Biochemist: The target is an ATP-dependent endonuclease from Pseudomonadota: MPADFKCGSGVIAIKEDGVHIIAIGGTSFRRYLELARLLENRVAALRDNDGNYQQNCDERYADVICSRSRVFADRDNTRSTFEISLYQDNADLCDTLFRGPRRTLTVQEYMLANKAEAAFRLLQLHAGELTVPDYIQEALAWIRE

The starting design is an 88-residue minibinder: GEKKMKKIIMAALLLVLLLQALAAEAAAEDPDAESEYTVSVYAEDDDEPDVAVTVTARLRGGKLDYTPSVGPAEEPELNNMILLDIFN

Structural biologist: However plausible, all the structures and binding effects here are computed predictions, not measurements.

Biochemist: The first step mutates the binder with Y37R, S40K and N80Q. Is this variant worse at binding than the template, meaning our best design so far?

Structural biologist: Yes, it is predicted to be worse. In the binder's first strand, Y37 grazes target E16, and S40 pairs its backbone with target A13. Binder loop residue N80 hydrogen-bonds to the backbones of target H20, R42 and I143. The variant cannot be placed reliably, so its contacts are unknown, and no single mutation can be blamed.

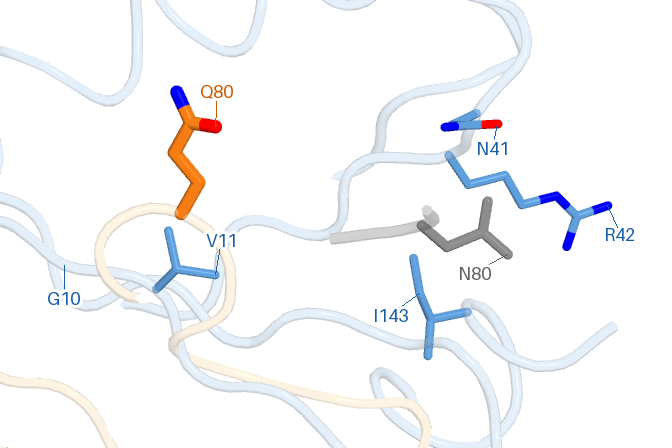
N80Q is overlaid on the earlier pose, with the old side chain gray, the new one orange, and target G10, V11, N41, R42 and I143 blue. The close-ups each come from a single predicted structure, whose polar contacts are dashed; some don't hold up in repeat predictions, and the text doesn't count them.

Biochemist: Is D45R expected to keep, gain or lose binding?

Structural biologist: It is expected to lose binding. Binder D45 lies in a loop with no stable target contact, and the arginine variant has no trustworthy pose. Reversing the charge may matter, but the contacts don't explain the loss.

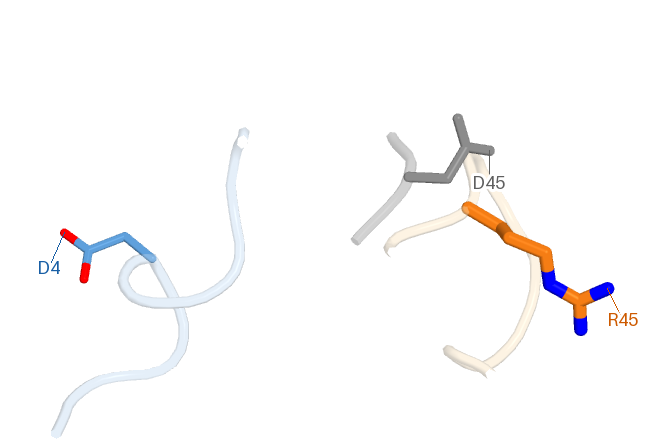
D45R is shown with target D4.

Biochemist: Should V16Y, T38I and V41F together be considered a downgrade?

Structural biologist: Yes, a large predicted downgrade. V16, in the binder's helix, rests against target L123 and A127. On the first strand, T38 pairs with target K15 and V41 touches target I12. All three side chains grow, so crowding is plausible, though the variant's placement is too uncertain to tell. The starting design remains the template.

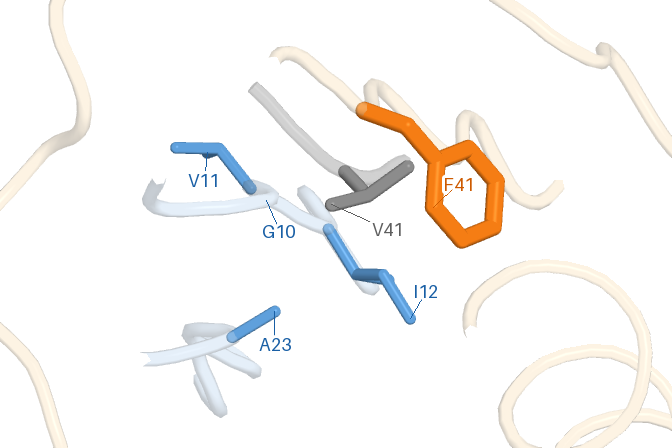
V41F is shown with target G10, V11, I12 and A23.

Biochemist: With A21L, is binding tightened or loosened?

Structural biologist: Tightened, by the look of the prediction, and this becomes the template. The helix alanine hardly reaches target V132, Q137 and L140, whereas leucine packs against all three, probably filling a largely hydrophobic gap. The pose also shifts: binder Y42 gains backbone pairing with target A23, while binder L15 leaves target I12.

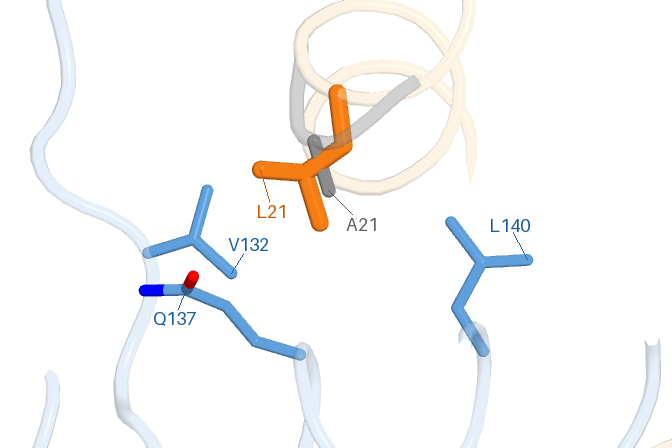
A21L is shown with target V132, Q137 and L140.

Biochemist: How does M81P fare against the template?

Structural biologist: About equally in the prediction, so methionine stays. M81, in the binder's fourth strand, touches target I22 and pairs with the backbones of target R42 and A44. Proline, lacking an amide hydrogen, keeps only the A44 pairing and lies against target V43. The pose shifts and binder L22 reaches target I14, which may offset the loss.

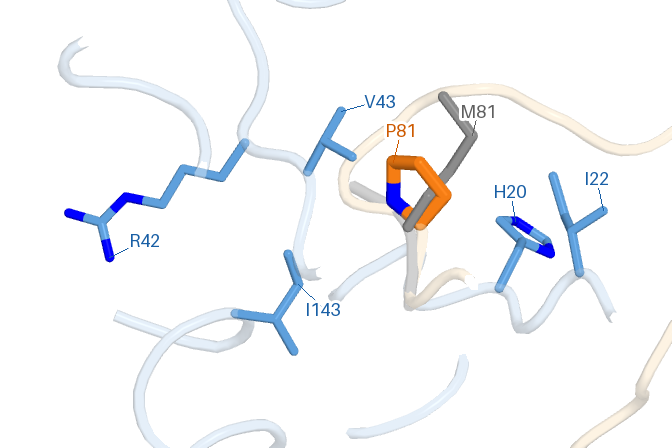
M81P is shown with target H20, I22, R42, V43 and I143.

Biochemist: Do L14F, S35E and D50L push affinity up or down?

Structural biologist: Up, as computed, and all three enter the template. On the helix, F14 meets target L46 and I136 just as leucine does, perhaps covering them more fully. On the first strand, E35 skims target S9 and G10, where serine has no lasting contact. Binder loop position 50 has none before or after. The ring is a tempting explanation, but its effect isn't isolated.

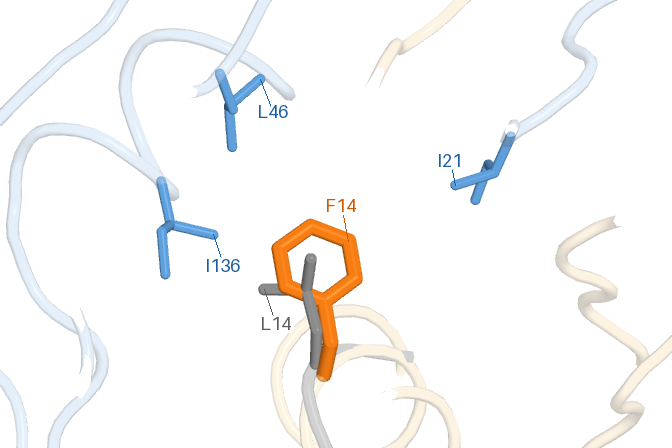
L14F is shown with target I21, L46 and I136.

Biochemist: Is the variant with L13Y and E35Q worse than the template?

Structural biologist: Yes, it is modelled as worse. Helix residue L13 sits against target F82, A119 and L123. Tyrosine adds target L86, L122 and L130, but binder M10 loses target F82 and E83, and Q35 lacks even glutamate's faint contact. A bulky, hydroxyl-bearing ring may suit this greasy patch poorly, though either mutation could be responsible.

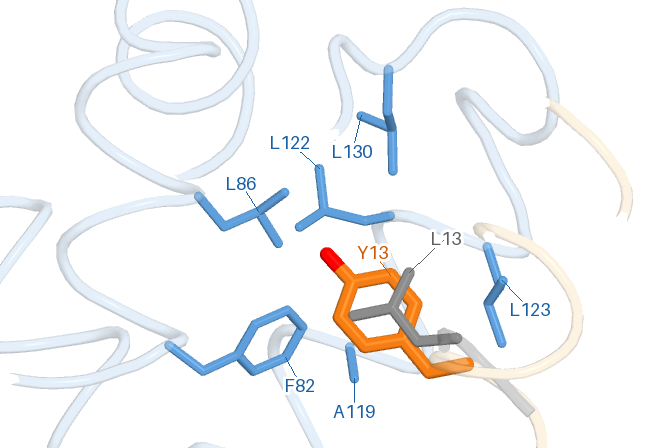
L13Y is shown with target F82, L86, A119, L122, L123 and L130.

Biochemist: Should we expect Y66F to keep, gain or lose binding?

Structural biologist: A gain is predicted, and it joins the template. Either ring, on the binder's third strand, lies against target A127 and G128. Elsewhere, binder L22 picks up target I12 and binder L78 picks up target L39. Removing the hydroxyl leaves the local contacts unchanged, so they offer no clear explanation.

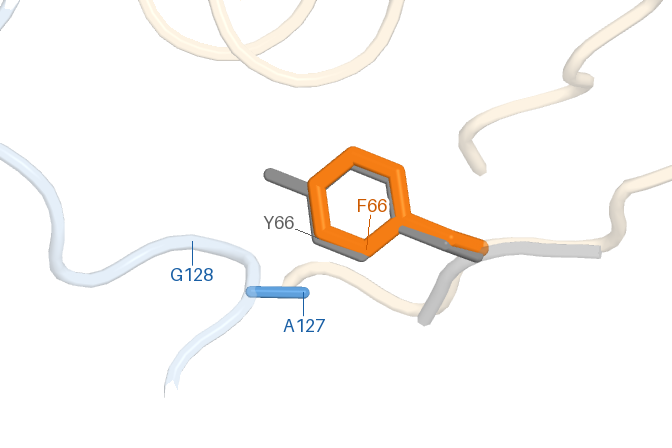
Y66F is shown with target A127 and G128.

Biochemist: Does A43I count as a downgrade?

Structural biologist: No, it is a predicted upgrade and carries forward. Both side chains at this first-strand position only brush target A23. Binder L84 gains contact with that same alanine, while binder L22 loses target I12. Beta-branched residues favor strands, so isoleucine may help by steadying the binder's own backbone.

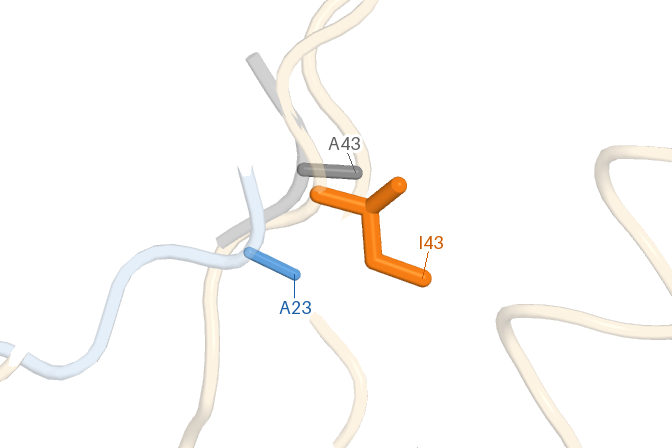
A43I is shown with target A23.

Biochemist: With T38H and V39L, does binding tighten or loosen?

Structural biologist: It tightens in the model, and the template takes both. On the first strand, T38 rests on target V11, whereas histidine only grazes target I12 and K15. Binder V39 scarcely reaches target I12, whereas the longer leucine settles against target I14. Binder E44 also gains hydrogen bonds to target G25 and T27. The strand may be better seated overall, but neither mutation can take sole credit.

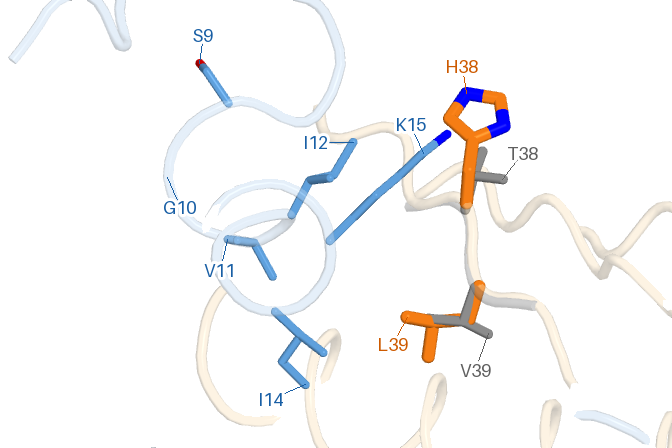
T38H and V39L are shown with target S9, G10, V11, I12, I14 and K15.

Biochemist: How does E35I fare in the next step?

Structural biologist: About equally, as predicted, so the template stands. Binder E35 skims target C7, G8 and S9, while isoleucine packs against target I12. Binder E44 loses a hydrogen bond to target G25, so the small gains and losses may cancel.

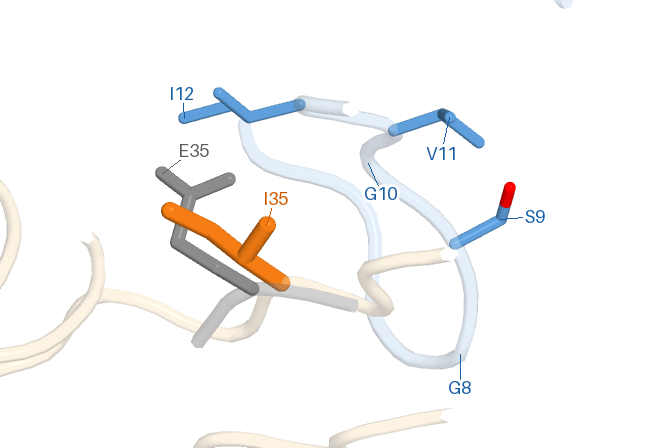
E35I is shown with target G8, S9, G10, V11 and I12.

Biochemist: Would you say I43Y moves affinity up or down?

Structural biologist: Down, in the prediction, so isoleucine stays. Tyrosine makes fuller contact with target A23, but its binder neighbor E44 loses its hydrogen bonds to both G25 and T27 of the target. Accommodating the ring may pull that loop out of place.

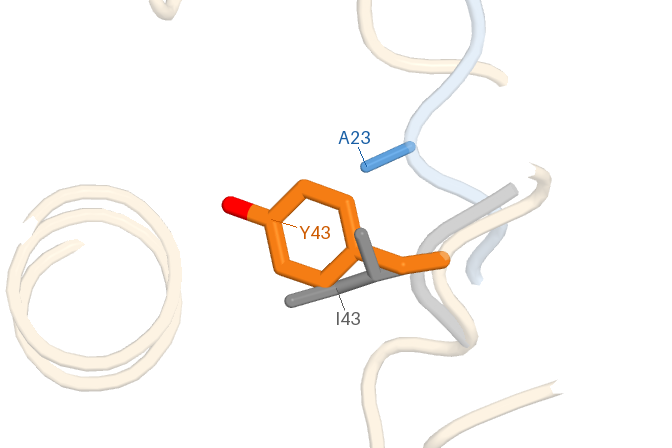
I43Y is shown with target A23.

Biochemist: Is Y37R alone worse at binding than the template?

Structural biologist: No, it is computed to be equivalent, and isn't kept. Binder Y37 now lies against target V11. Arginine reaches target I14 instead, but brings its positive charge near target R144, possibly cancelling any benefit. This hints that S40K or N80Q drives the loss in the first step, although the template is now different.

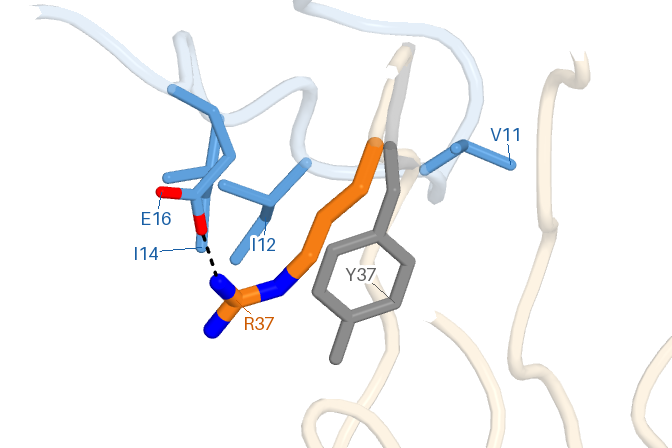
Y37R is shown with target V11, I12, I14 and E16.

Biochemist: Are V16W and I86Y together expected to keep, gain or lose binding?

Structural biologist: They are expected to lose a great deal. On the helix, W16 keeps target L123 and A127 and adds H126. In the binder's tail, Y86 keeps target R47 and F82 and adds L46, D48 and a hydrogen bond to Y135. Yet binder M10 loses target E83, and binder Q20 and E44 lose hydrogen bonds to target E129 and G25, respectively. The larger rings may disturb the wider fit, though their effects can't be separated.

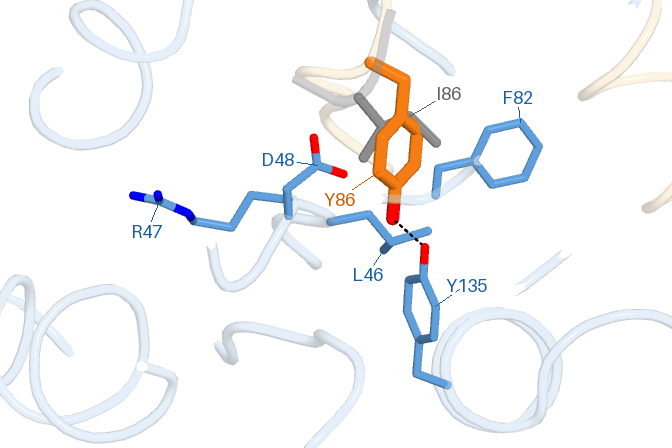
I86Y is shown with target L46, R47, D48, F82 and Y135.

Biochemist: Should the reversal F66Y be considered a downgrade?

Structural biologist: No, the prediction is essentially a lateral move, and phenylalanine stays. Both rings cover target A127 and G128, though binder E44 loses its hydrogen bond to target T27. Phenylalanine's earlier advantage may therefore depend on the surrounding sequence.

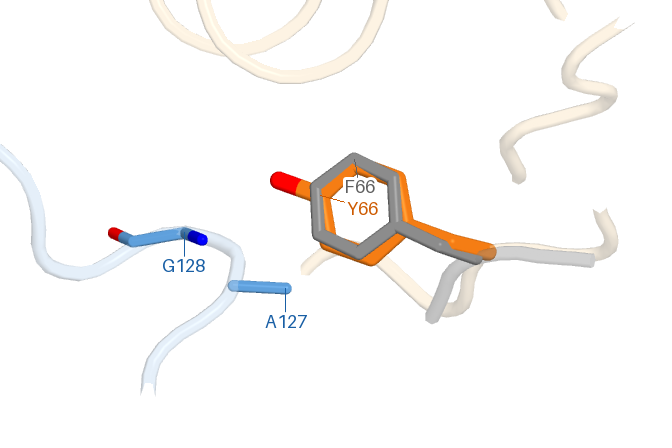
F66Y is shown with target A127 and G128.

Biochemist: Does E35D tighten or loosen binding?

Structural biologist: Seemingly neither, as modelled, so glutamate remains. The shorter aspartate keeps the charge and rests on target V11, where glutamate only brushes target C7, G8 and S9. Taken with E35I, this suggests a tolerant position.

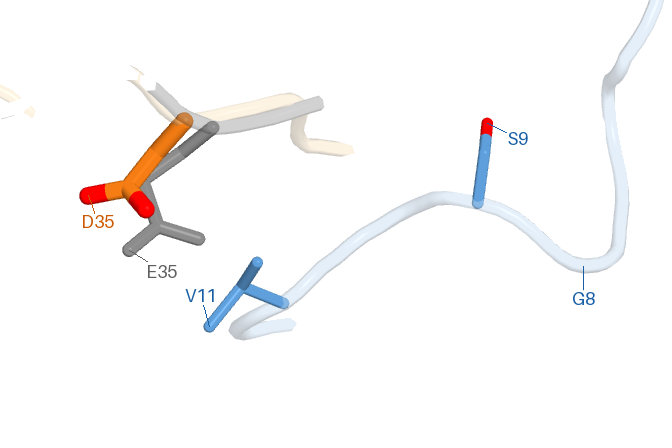
E35D is shown with target G8, S9 and V11.

Biochemist: How does N79F fare compared with the template?

Structural biologist: It is predicted to fare far worse. Binder loop residue N79 nestles against target G18 and hydrogen-bonds to its backbone. Phenylalanine's side chain cannot make that bond and finds no stable contact. The pose shifts, and binder E44 loses its bonds to target G25 and T27, so the small polar residue may help hold the binder in position.

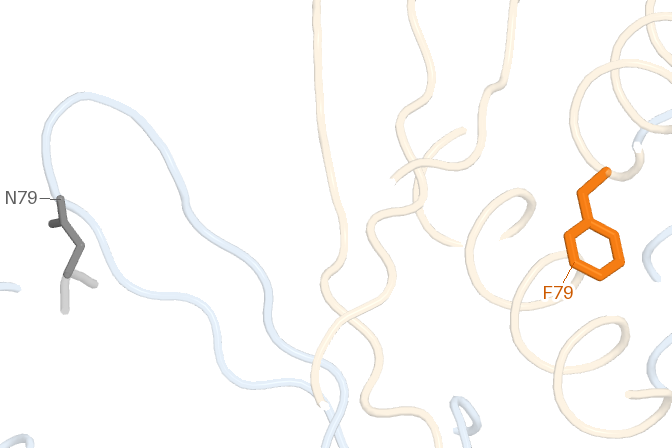
N79F is shown with the old binder laid onto the new pose and no target residue near enough to draw.

Biochemist: Which design ranks best overall?

Structural biologist: The one carrying L14F, A21L, S35E, T38H, V39L, A43I, D50L and Y66F. It is predicted to bind far better than the start, with a confidently modelled interface.

Its sequence is: GEKKMKKIIMAALFLVLLLQLLAAEAAAEDPDAEEEYHLSVYIEDDDEPLVAVTVTARLRGGKLDFTPSVGPAEEPELNNMILLDIFN

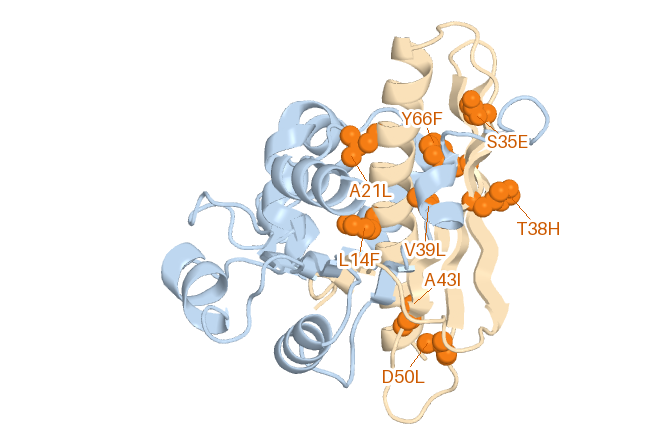
The final complex shows the target in pale blue, the binder in pale orange, and side chains that differ from the start as orange spheres.

Biochemist: What does this target want from a binder?

Structural biologist: The predictions favor a hydrophobic helix face with side chains sized to fit. Binder M10, L13 and L17 gather around target F82, binder F14 covers target L46 and I136, and binder V16 meets target L123 and A127. Leucine outperforms alanine at binder position 21. Alongside, binder Q20 hydrogen-bonds to the target backbone from G128 to L130, and binder E25 forms a salt bridge with target R144.

They also favor backbone pairing through binder Y42, E44 and positions 80 to 85, supported by hydrophobic side chains at 39, 41 and 82 to 84. Isoleucine suits binder position 43 and asparagine suits 79, while 66 accepts either ring tried, and 35, 37 and 81 allow some variation.

The predictions argue against arginine at binder position 45, tyrosine at 43 and phenylalanine at 79. Large aromatics at 13, 16, 41 and 86 are suspect too, though they appear only alongside other mutations. Extra local contact tends not to pay when it costs packing or hydrogen bonds elsewhere.